# Reading a Binder Surface on FliT

Let's begin with the surface itself. Our target is the flagellar protein FliT from Pseudomonadota, and the binder is an antibody Fv, a heavy-chain and a light-chain variable domain. The Fv covers a mostly helical face of FliT. One side of that face is greasy with a basic edge, the middle holds histidines and aromatic residues, and the far side is acidic.

A word of caution: none of these proteins has been made or tested, so every structure and every binding effect here is a computer prediction.

Target, FliT: MSESSLLAELTLLETQLRDLSSAQSFEGLLSLLNAKHDFIHDLDVSIMNDDEKQAFISFSQTHYDVMLSIKAIREETLEELKGRSSAKKKVRQYKGVQNSAG

Starting binder, heavy chain and light chain: VH: QVHLVQSGSELKKPGASVKVSCKASGYDVDFARFKWVRQAPGQGLEWMGWIDALLESPAYAQGFTGRFVFSLDTSVDTAFLEISSLKTEDTGIYYCATEYLDPQPDERVPFYTLDVWGRGTLVTVSS VL: QSVLTQPPSASGTPGQSVNISCSGSSSIIGRGAIYWYQQLPGTAPKLLIYRNTKRPSGVPDRFSGSKSDTSASLAISGLRSEDEADYYCATRDYERNAMLFGGGTKLTVL

Modelled complex:
Amino acid sequence: MSESSLLAELTLLETQLRDLSSAQSFEGLLSLLNAKHDFIHDLDVSIMNDDEKQAFISFSQTHYDVMLSIKAIREETLEELKGRSSAKKKVRQYKGVQNSAG
Amino acid sequence: QVHLVQSGSELKKPGASVKVSCKASGYDVDFARFKWVRQAPGQGLEWMGWIDALLESPAYAQGFTGRFVFSLDTSVDTAFLEISSLKTEDTGIYYCATEYLDPQPDERVPFYTLDVWGRGTLVTVSS
Amino acid sequence: QSVLTQPPSASGTPGQSVNISCSGSSSIIGRGAIYWYQQLPGTAPKLLIYRNTKRPSGVPDRFSGSKSDTSASLAISGLRSEDEADYYCATRDYERNAMLFGGGTKLTVL
């Protein structure tokens, strides 16, 4: 609840994103991002001290890079399903958990 | 410059289904969260839940975990709300709203925009 | 029903100031950021205040927000007839990833 708590929370969140991304844990990334979405959305730079602002800038770039990676994986998965879905009609209501970054 | 266009009013009988659309323009929906809010006649705003284009994890508020289904078709930048087995209590205005991650904001730091609302879709369920 | 409590109505005359309150627990209001929405008759809600006190572009500065640990307030100074609307406070519940709305306050400008 203190201001030092925000710095720790941003740093931990960024570390979690990096670790899950390095492990290619697509399901872990989705779970973390969904759980933290509203917290992230309410971050207010105007009340951050300098250390918190630096942590926020680093986090923001890492978060965006992770979102780009998720997008790339999903686009690759959709292309595979187009090749198969004409034959199988399987809508990708699917767990995209084991897909590698493509 | 970002705006949402919702489908027109619907008049349905109990037991039928309805599918409300919410088409986005002015941005790439891949980084958007679409939120749904119901307003019964004369009542306040009621949170229904959300769906993200990318995260594939729709979330439903308590009371909306059954007959209500959120979906998204990114090929036409459109979010959908489908309500099955309609009841008269489902009568109301259904709003979609969106927030999206702006990759190139003026501040050079990727971050989310403020929410944008559609004008609402009136669904009337009447015998 | 609503964990955010608003008075059901408020009134004022043109040129006056009015405050609309929004109260709740410290675990909700104290932790979260407060949003305010204006809903003119027959229209969609419009974001008026975000993150407790900030105004989106185009919202005049006669609208202002404030917050304490268990309550928030929307202040409207210099009331005009076009301010007659329903006003909702809202916050995010970070534990449940959900929006919470107050019950709304109908403002009448007499």
């Amino acid at each position: 609840m203190s201001e030092s708590s925000l710095l720790a929370e941003l740093t931990l969140l960024e570390t979690q994103l990096r670790d899950l991304s390095s492990a290619q844990s697509f399901e872990g990334l989705l779970s973390l991002l969904n759980a933290k979405h509203d917290f992230i959305h309410d971050l207010d730079v105007s009340i951050m001290n300098d250390d918190e602002k630096q942590a926020f800038i680093s986090f923001s770039q890492t978060h965006y890079d992770v979102m780009l990676s998720i997008k790339a994986i999903r686009e690759e998965t959709l292309e595979e399903l187009k090749g198969r879905s004409s034959a199988k009609k399987k809508v990708r209501q699917y767990k995209g958990v084991q897909n590698s970054a493509g | 410059q970002v705006h949402l266009v919702q489908s027109g009013s619907e008049l349905k009988k109990p037991g039928a289904s309805v599918k409300v659309s919410c088409k986005a323009s002015g941005y790439d929906v891949d980084f958007a969260r679409f939120k749904w809010v119901r307003q019964a006649p004369g009542q306040g705003l009621e949170w229904m839940g959300w769906i993200d284009a990318l995260l594939e994890s729709p979330a439903y508020a308590q009371g909306f975990t059954g007959r209500f289904v959120f979906s998204l078709d990114t090929s036409v930048d459109t979010a959908f709300l489908e309500i099955s087995s309609l009841k008269t209590e489902d009568t109301g205005i259904y709003y979609c709203a969106t927030e999206y991650l702006d990759p190139q904001p003026d501040e050079r730091v990727p971050f989310y925009t403020l929410d944008v609302w559609g004008r609402g879709t009136l669904v009337t369920v009447s015998s | 029903q609503s964990v955010l409590t608003q008075p059901p109505s408020a009134s004022g005359t043109p040129g006056q100031s009015v405050n609309i309150s929004c109260s709740g627990s410290s675990s909700i209001i104290g932790r979260g950021a407060i949003y305010w929405y204006q809903q003119l008759p027959g229209t969609a809600p419009k974001l008026l205040i975000y993150r407790n006190t900030k105004r989106p572009s185009g919202v005049p500065d006669r609208f202002s927000g404030s917050k304490s640990d268990t309550s928030a307030s929307l202040a409207i100074s210099g009331l005009r007839s076009e301010d007659e609307a329903d006003y909702y406070c809202a916050t995010r519940d970070y534990e449940r990833n959900a929006m919470l709305f107050g019950g709304g306050t109908k403002l009448t400008v007499l």

Residues are numbered sequentially along each chain. At the start, heavy-chain Phe31, Leu54 and Leu101 cover the greasy side around the target's Met67. Heavy-chain Asp28 and Glu56 face its basic Lys71 and Arg74. Heavy-chain Tyr112 sits among target histidines, while light-chain Arg92, Tyr94 and Tyr35 face Asp38 and Asp42. Each variant below is compared with the working design, the best found so far.

## Heavy-chain Phe31Tyr with Leu101Pro

Phe31, in CDR-H1, lies against the target's Met67, Leu68 and Lys71. Leu101, in CDR-H3, fills in beside His63, Tyr64 and Met67. Both swaps arrive together.

For the binder in complex with FliT, this variant is predicted to be a strongly affinity-reducing change, so the starting binder remains the working design. Tyr31 now leans on Lys71 and Arg74, Pro101 has no steady contact, and the whole binder sits differently. The likely reason is lost greasy contact around Met67, though we can't divide the blame between the two swaps.

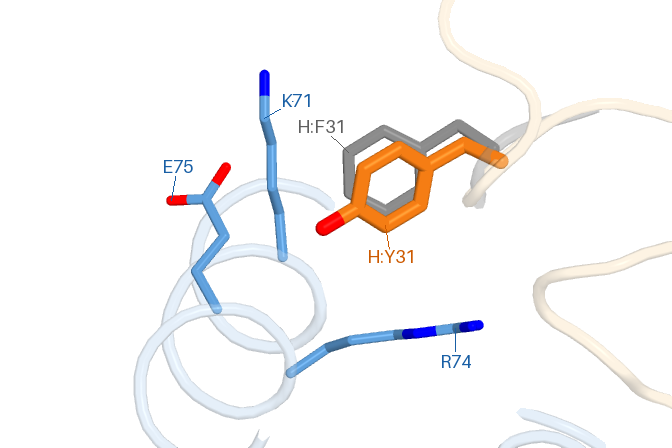
Heavy-chain Phe31Tyr, with the old binder laid onto the new pose: old side chain gray, new one orange, and target residues Lys71, Arg74 and Glu75 blue. Only one of the repeated predictions is pictured each time, with dashes for its possible hydrogen bonds; a bond that most other predictions lack is treated as absent in the text.

## Heavy-chain Phe111Arg with light-chain Lys54Asn

Phe111, in CDR-H3, rests on the target's Ile40, Leu43 and Phe56. Light-chain Lys54, in CDR-L2, makes a salt bridge with Asp44 and a hydrogen bond to Ser46.

The prediction for this double variant: a binder likely tighter than the one we started from. Both swaps are carried forward. Arg111 keeps Phe56 and adds a hydrogen bond to the backbone of Leu43, while Asn54 keeps a hydrogen bond to Asp44. Perhaps arginine suits this spot because its long chain can lie on an aromatic ring while its charged end finds a polar partner. How much Asn54 contributes is unknown.

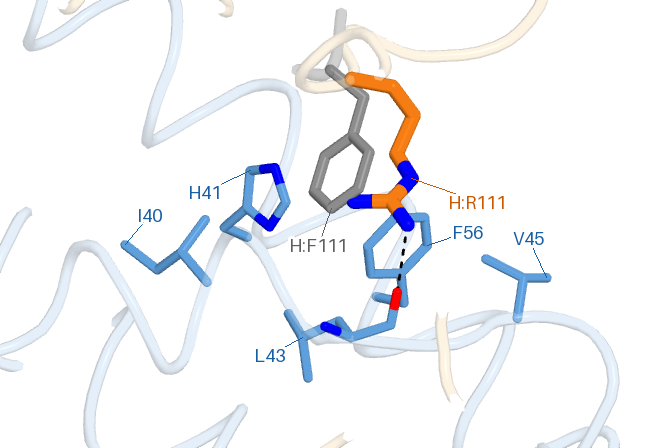
Heavy-chain Phe111Arg, with target residues Ile40, His41, Leu43, Val45 and Phe56.

## Light-chain Arg92Asn with Arg96Leu

We stay on the light chain, in CDR-L3. Arg92 makes salt bridges with the target's Asp38 and Asp42 and a hydrogen bond to His41. Arg96 has no steady contact with the target.

Applied to this binder, the pair is predicted to be beneficial for binding, and it joins the working design. Yet on paper the interface loses something: Asn92 keeps only its contact with Asp38 and a hydrogen bond to Asp42, and Leu96 still touches nothing steadily. The contacts don't explain the gain. They do suggest that a smaller polar residue can serve at 92.

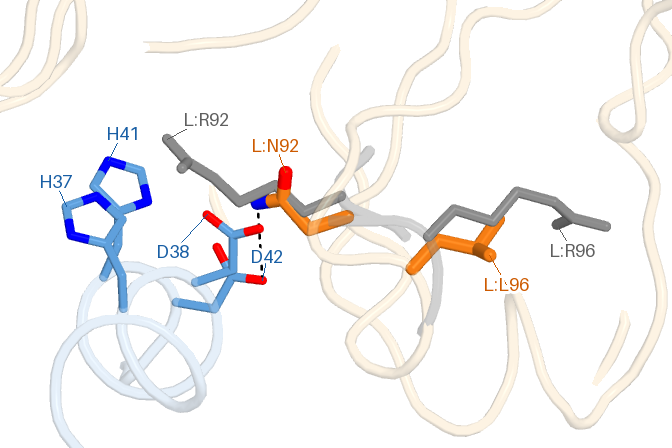
Light-chain Arg92Asn and Arg96Leu, with target residues His37, Asp38, His41 and Asp42.

## Heavy-chain Trp50Asn with light-chain Ala33Arg

Trp50, in CDR-H2, packs against the target's Asn34. Light-chain Ala33, in CDR-L1, sits on Asp42.

Following these swaps, the binder is predicted to bind FliT about as strongly as before, and the working design stays put. Asn50 loses its contact, and Arg33 on the light chain still lies on Asp42 without a recorded salt bridge. Meanwhile the heavy chain's own Arg33 picks up a salt bridge with Asp38. That gain may offset the lost tryptophan contact.

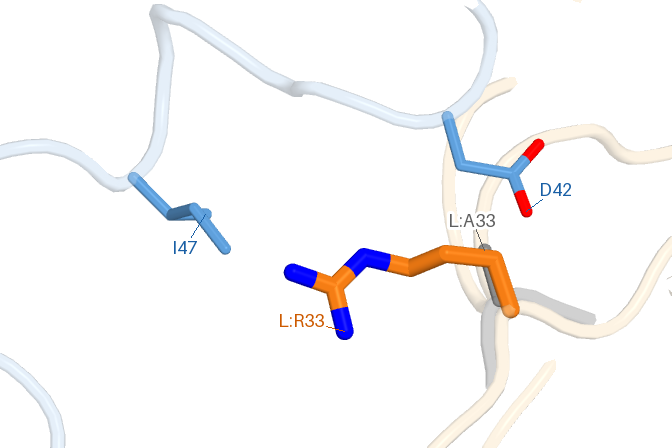
Light-chain Ala33Arg, with target residues Asp42 and Ile47.

## Heavy-chain Phe31Asn with Thr113Tyr

Back to Phe31, which in the working design touches the target's Tyr64, Met67, Leu68 and Lys71. Its companion this time is Thr113, in CDR-H3, whose backbone hydrogen-bonds to His41.

Assuming the binder acquires both swaps, the complex is predicted to be far less stable, and neither is kept. Asn31 now has only a faint contact with Met67, although Tyr113 packs on His37 and His41. A short polar side chain probably can't replace a phenylalanine on this greasy patch, but the tyrosine may share the blame.

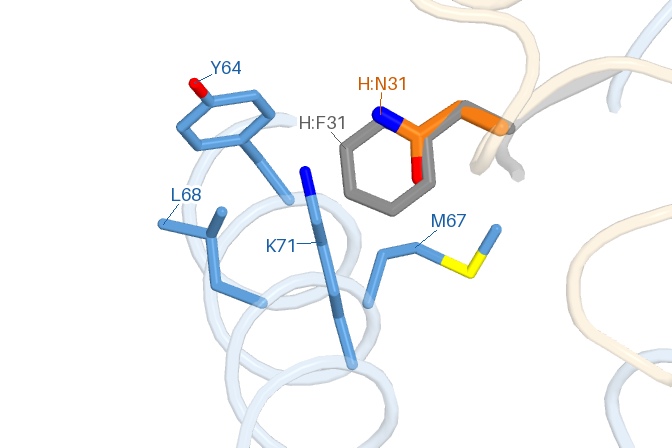
Heavy-chain Phe31Asn, with target residues Tyr64, Met67, Leu68 and Lys71.

## Heavy-chain Leu54Asp with Leu101Ser

Leu54, in CDR-H2, spreads over the target's Met67, Ile70, Lys71 and Arg74. Leu101 again covers His63, Tyr64 and Met67.

For the binder in complex with FliT, this variant is a sharply affinity-reducing change by prediction, and the working design is unchanged. Asp54 does form a salt bridge with Arg74, but Ser101 has no steady contact and the binder shifts. One new charge pair likely doesn't repay two lost greasy contacts.

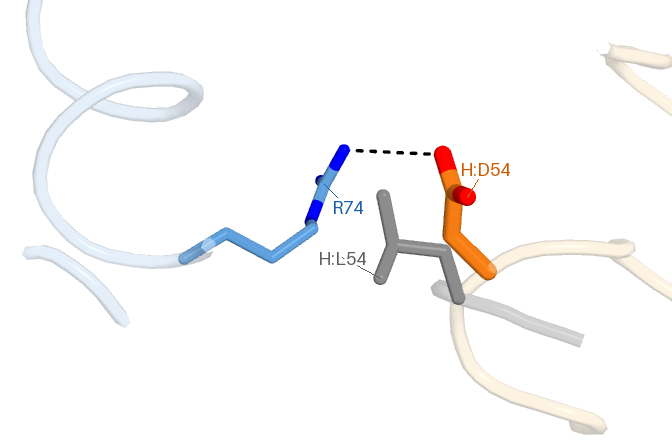
Heavy-chain Leu54Asp, with the old binder laid onto the new pose and target residue Arg74.

## Heavy-chain Phe31Met with light-chain Asn97Tyr

Here is position 31 once more, with its phenylalanine on Tyr64, Met67, Leu68 and Lys71 of the target. Light-chain Asn97, in CDR-L3, has only light contact with Asn34, Ala35 and Asp38.

The prediction this time: a binder likely on par with the working design, which we keep. Met31 holds on to Tyr64, Met67 and Leu68, and Tyr97 packs on Ala35. Methionine is also large and greasy, which may be why it is tolerated here.

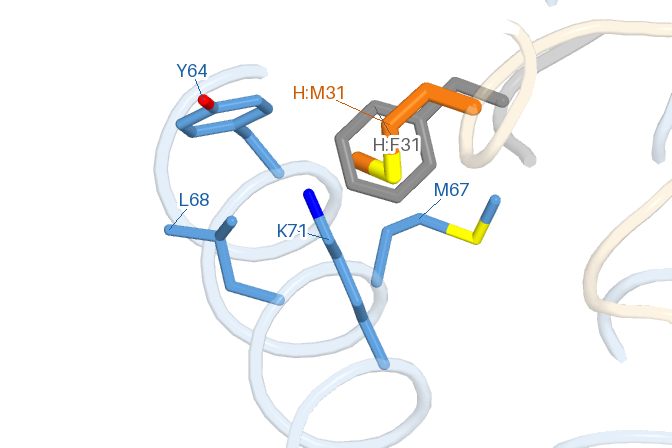
Heavy-chain Phe31Met, with target residues Tyr64, Met67, Leu68 and Lys71.

## Heavy-chain Leu54Val with Glu56Gly

Leu54 still covers Met67, Ile70, Lys71 and Arg74 of the target. Glu56, nearby in CDR-H2, only grazes Arg74 in the present model.

Applied to this binder, the pair is predicted to be neutral for binding, so neither swap is adopted. Val54 keeps Met67 and Ile70, and its backbone gains a hydrogen bond to Arg74. Gly56 makes the same faint contact as the glutamate did. Valine is smaller but still greasy, which probably preserves the part that matters at 54.

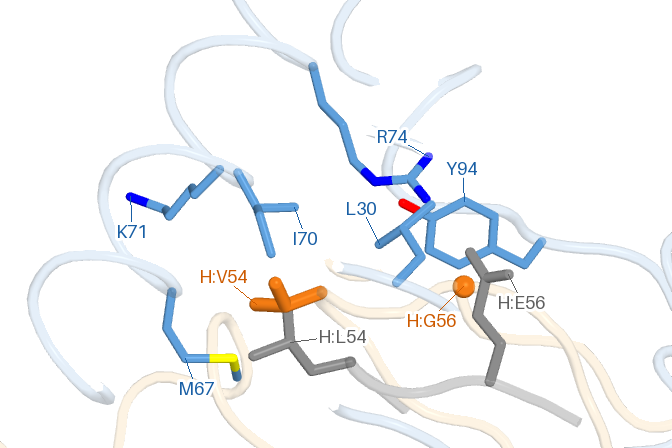
Heavy-chain Leu54Val and Glu56Gly, with target residues Leu30, Met67, Ile70, Lys71, Arg74 and Tyr94.

## Heavy-chain Ala53Val with Pro58Thr

These two CDR-H2 positions are at the margin. Ala53 barely reaches the target's Arg74, and Pro58 has no steady contact at all.

Following the swaps, this binder is predicted to bind FliT more strongly, and both become part of the working design. Neither new side chain has a steady contact. Instead the pose shifts: heavy-chain Ser57 gains a hydrogen bond to Asn34 as Trp50 lets go of that same residue. The contacts don't really account for the improvement, and we can't say which swap matters.

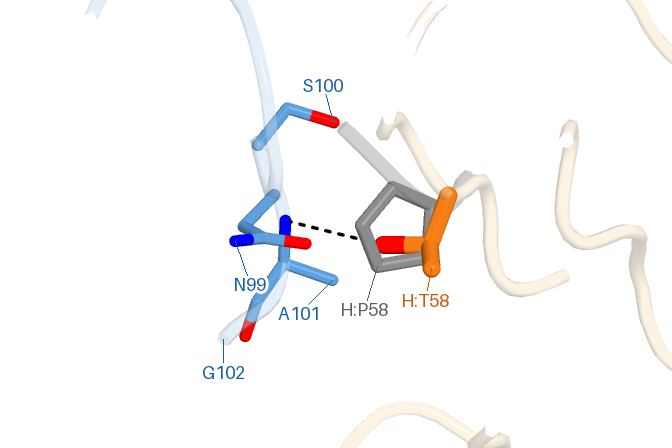
Heavy-chain Pro58Thr, with target residues Asn99, Ser100, Ala101 and Gly102.

## Heavy-chain Glu99Thr with Pro110Tyr

In CDR-H3, Glu99 hydrogen-bonds to the target's His37 and His41, but it also sits near Asp38, a like charge. Pro110 packs on Ser60 and Tyr64, and its backbone hydrogen-bonds to Ser60.

Assuming the binder acquires both, the complex is predicted to be as stable as before, and the working design stands. Thr99 keeps His41 and loses His37; Tyr110 has no steady contact. Removing the charge near Asp38 may help balance the losses.

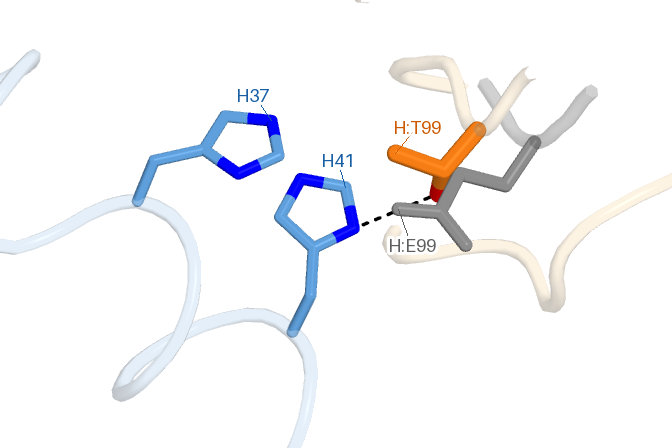
Heavy-chain Glu99Thr, with target residues His37 and His41.

## Heavy-chain Glu99Thr with light-chain Ala33Pro

The same Glu99 swap returns with a different partner: light-chain Ala33, which packs on the target's Asp42.

For the binder in complex with FliT, this too is predicted to be an affinity-neutral change, and nothing is carried forward. Thr99 again keeps His41, and Pro33 still packs on Asp42. Light-chain Tyr35 loses His41 as the pose shifts. Position 33 seems to need little more than some contact with Asp42.

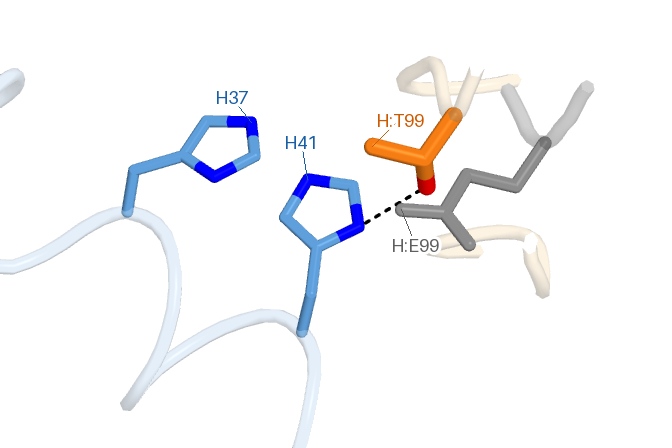
Heavy-chain Glu99Thr, in the variant with light-chain Ala33Pro, with target residues His37 and His41.

## Heavy-chain Glu56Gly with light-chain Asn92Val

Glu56 now has a firmer role than when we last met it: a salt bridge with the target's Arg74. Light-chain Asn92 packs on Asp38 and hydrogen-bonds to Asp42.

The prediction is a binder likely much looser than the working design, which therefore remains. Gly56 loses Arg74 entirely, and Val92 keeps Asp38 but not the hydrogen bond. Both swaps remove polar partners from charged target residues, a plausible cause, but the pair doesn't tell us which loss weighs more.

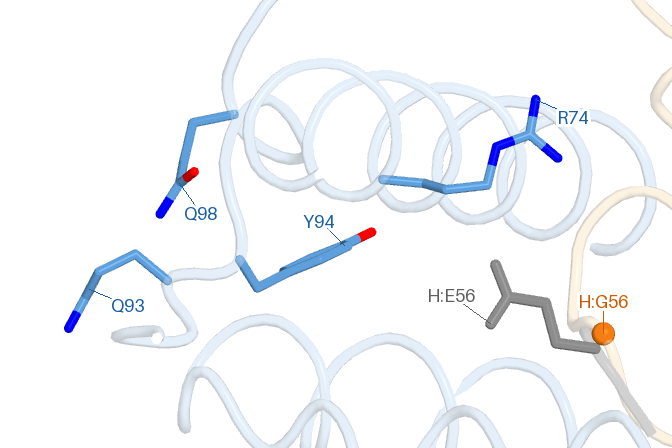
Heavy-chain Glu56Gly, with target residues Arg74, Gln93, Tyr94 and Gln98.

## Heavy-chain Glu99Thr with Glu107Leu

Glu99 once more, hydrogen-bonded to His37 and His41 of the target, now alongside Glu107, a CDR-H3 residue without steady contact.

Applied to this binder, the pair is predicted to be neutral for binding, and the working design continues. Thr99 only packs on His41, and Leu107 remains without contact. Heavy-chain Tyr112 picks up Phe56, Ser60 and a hydrogen bond to His63, which may compensate.

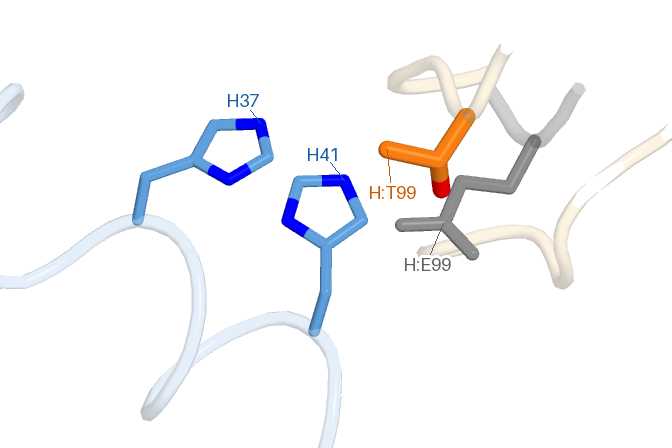
Heavy-chain Glu99Thr, in the variant with Glu107Leu, with target residues His37 and His41.

## Heavy-chain Thr58Ser with Pro103Arg

Thr58, one of the adopted residues, has no steady contact. Pro103, in CDR-H3, packs on the target's Tyr64.

Following these swaps, the binder is predicted to bind FliT as strongly as before; neither is kept. Ser58 now reaches Gly96, Val97 and Asn99 in the target's tail, and Arg103 still packs on Tyr64. Losses elsewhere, including the hydrogen bond from Glu99 to His41, may cancel those gains.

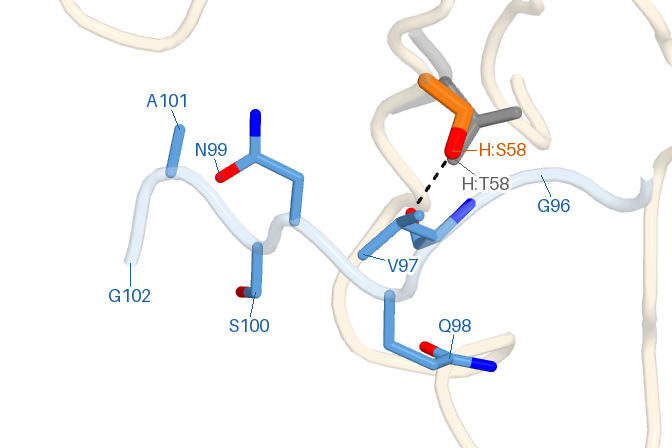
Heavy-chain Thr58Ser, with target residues Gly96, Val97, Gln98, Asn99, Ser100, Ala101 and Gly102.

## Heavy-chain Ser57Gly with light-chain Asn54Leu

Two hydrogen bonds are at stake: heavy-chain Ser57 to the target's Asn34, and light-chain Asn54 to Asp44.

Assuming the binder acquires both swaps, the complex is predicted to be as stable as before, with no change to the working design. Both hydrogen bonds disappear, leaving faint contacts. Heavy-chain Arg33 and Trp50 take up Asn34 instead, a likely form of compensation.

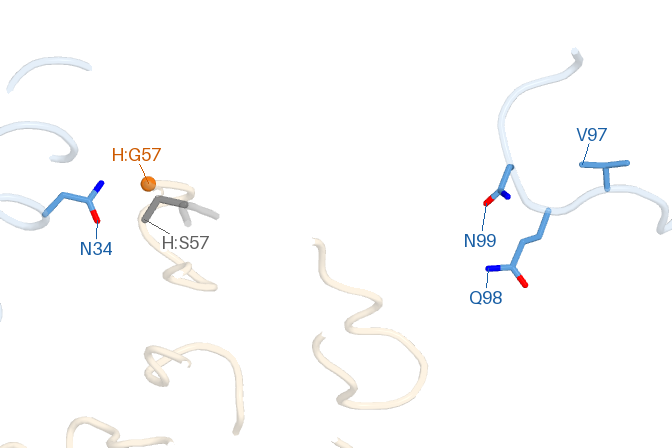
Heavy-chain Ser57Gly, with target residues Asn34, Val97, Gln98 and Asn99.

## Heavy-chain Asp28Ser with Tyr112Arg

Asp28, in CDR-H1, makes a salt bridge with the target's Lys71. Tyr112, in CDR-H3, packs among His37, Ile40, His41 and His63 and hydrogen-bonds to His37.

For the binder in complex with FliT, this variant is predicted to be an affinity-reducing change, and it is set aside. Ser28 has no steady contact, Arg112 barely meets Asp38 and His41, and the pose moves. Losing the aromatic ring from the histidine cluster probably hurts, though the lost salt bridge may contribute.

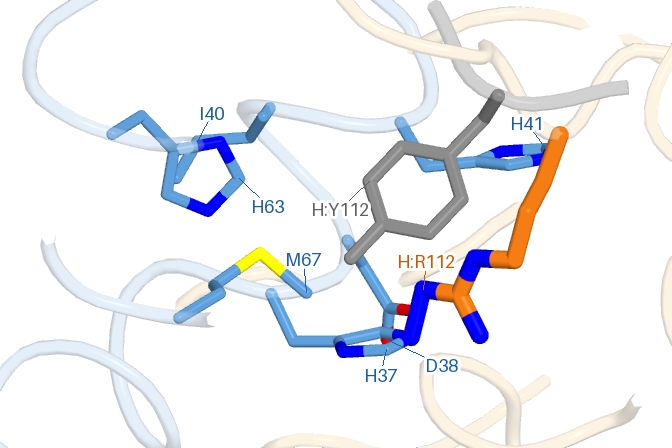
Heavy-chain Tyr112Arg, with target residues His37, Asp38, Ile40, His41, His63 and Met67.

## Heavy-chain Tyr112Asn with light-chain Asn54Tyr

Tyr112 is tried again, from the same cluster of His37, Ile40, His41 and His63. Its partner is light-chain Asn54, hydrogen-bonded to the target's Asp44.

The prediction: a binder likely far looser than the working design, which is retained. Tyr54 actually gains contact, with hydrogen bonds to Asp44 and Ser46. Asn112, however, touches nothing steadily, and the binder shifts. The small polar side chain probably leaves the histidine cluster uncovered.

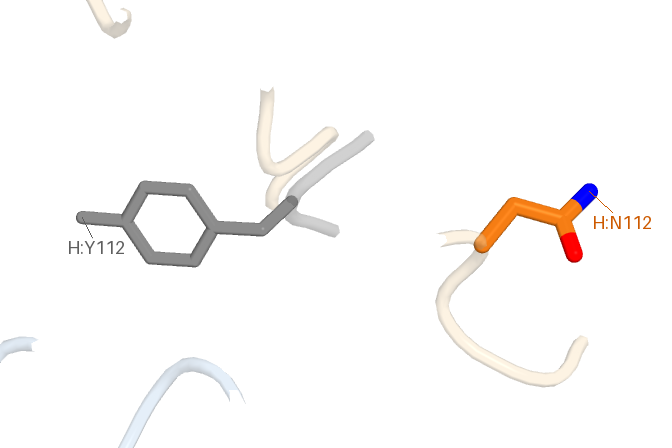
Heavy-chain Tyr112Asn, with the old binder laid onto the new pose and no target residue close enough to be drawn.

## Heavy-chain Asp52Thr with light-chain Tyr94Ile

Asp52, in CDR-H2, barely meets the target's His37. Light-chain Tyr94, in CDR-L3, packs on Asp38, Phe39 and Asp42 and hydrogen-bonds to Asp42.

Applied to this binder, the pair is predicted to be strongly detrimental to binding, and the working design stands. Thr52 only brushes Asn34, and Ile94 only brushes Ala35 and Asp38. Isoleucine has neither the ring nor the hydroxyl of tyrosine, a likely part of the loss, though Asp52 can't be cleared of a role.

## The design we end with

The overall best is the working design that took in heavy-chain Ala53Val and Pro58Thr. It also carries heavy-chain Phe111Arg and light-chain Lys54Asn, Arg92Asn and Arg96Leu. It is predicted to bind far better than the starting binder.

Final binder, heavy chain and light chain: VH: QVHLVQSGSELKKPGASVKVSCKASGYDVDFARFKWVRQAPGQGLEWMGWIDVLLESTAYAQGFTGRFVFSLDTSVDTAFLEISSLKTEDTGIYYCATEYLDPQPDERVPRYTLDVWGRGTLVTVSS VL: QSVLTQPPSASGTPGQSVNISCSGSSSIIGRGAIYWYQQLPGTAPKLLIYRNTNRPSGVPDRFSGSKSDTSASLAISGLRSEDEADYYCATNDYELNAMLFGGGTKLTVL

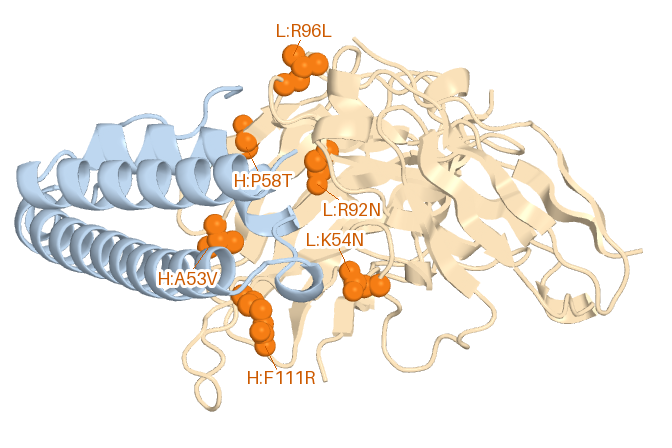
The whole final complex, with the target pale blue, the binder pale orange, and the side chains that differ from the start shown as orange spheres.

## What this target wants from a binder

The predictions favor large greasy side chains on the heavy chain against Tyr64, Met67, Leu68 and Ile70 of the target. Phenylalanine or methionine serves at 31, leucine or valine at 54, and leucine at 101. Polar replacements there, and proline at 101, came only in losing pairs, so their separate costs remain open.

At heavy-chain 112, keep the tyrosine among the target's histidines: both arginine and asparagine accompany losses. Acidic residues at 28 and 56 suit the basic Lys71 and Arg74, though glycine at 56 was tolerated when that contact was already weak. Arginine at 111 looks favorable, with its partner swap sharing the credit.

On the light chain, the predictions favor tyrosine at 94 and a polar asparagine at 92, facing Asp38 and Asp42. Heavy-chain 99 and light-chain 33 look forgiving. Above all, avoid trading buried greasy or aromatic contact for a lone polar one, and remember that some gains here, at heavy-chain 53 and 58 especially, have no clear explanation in the contacts.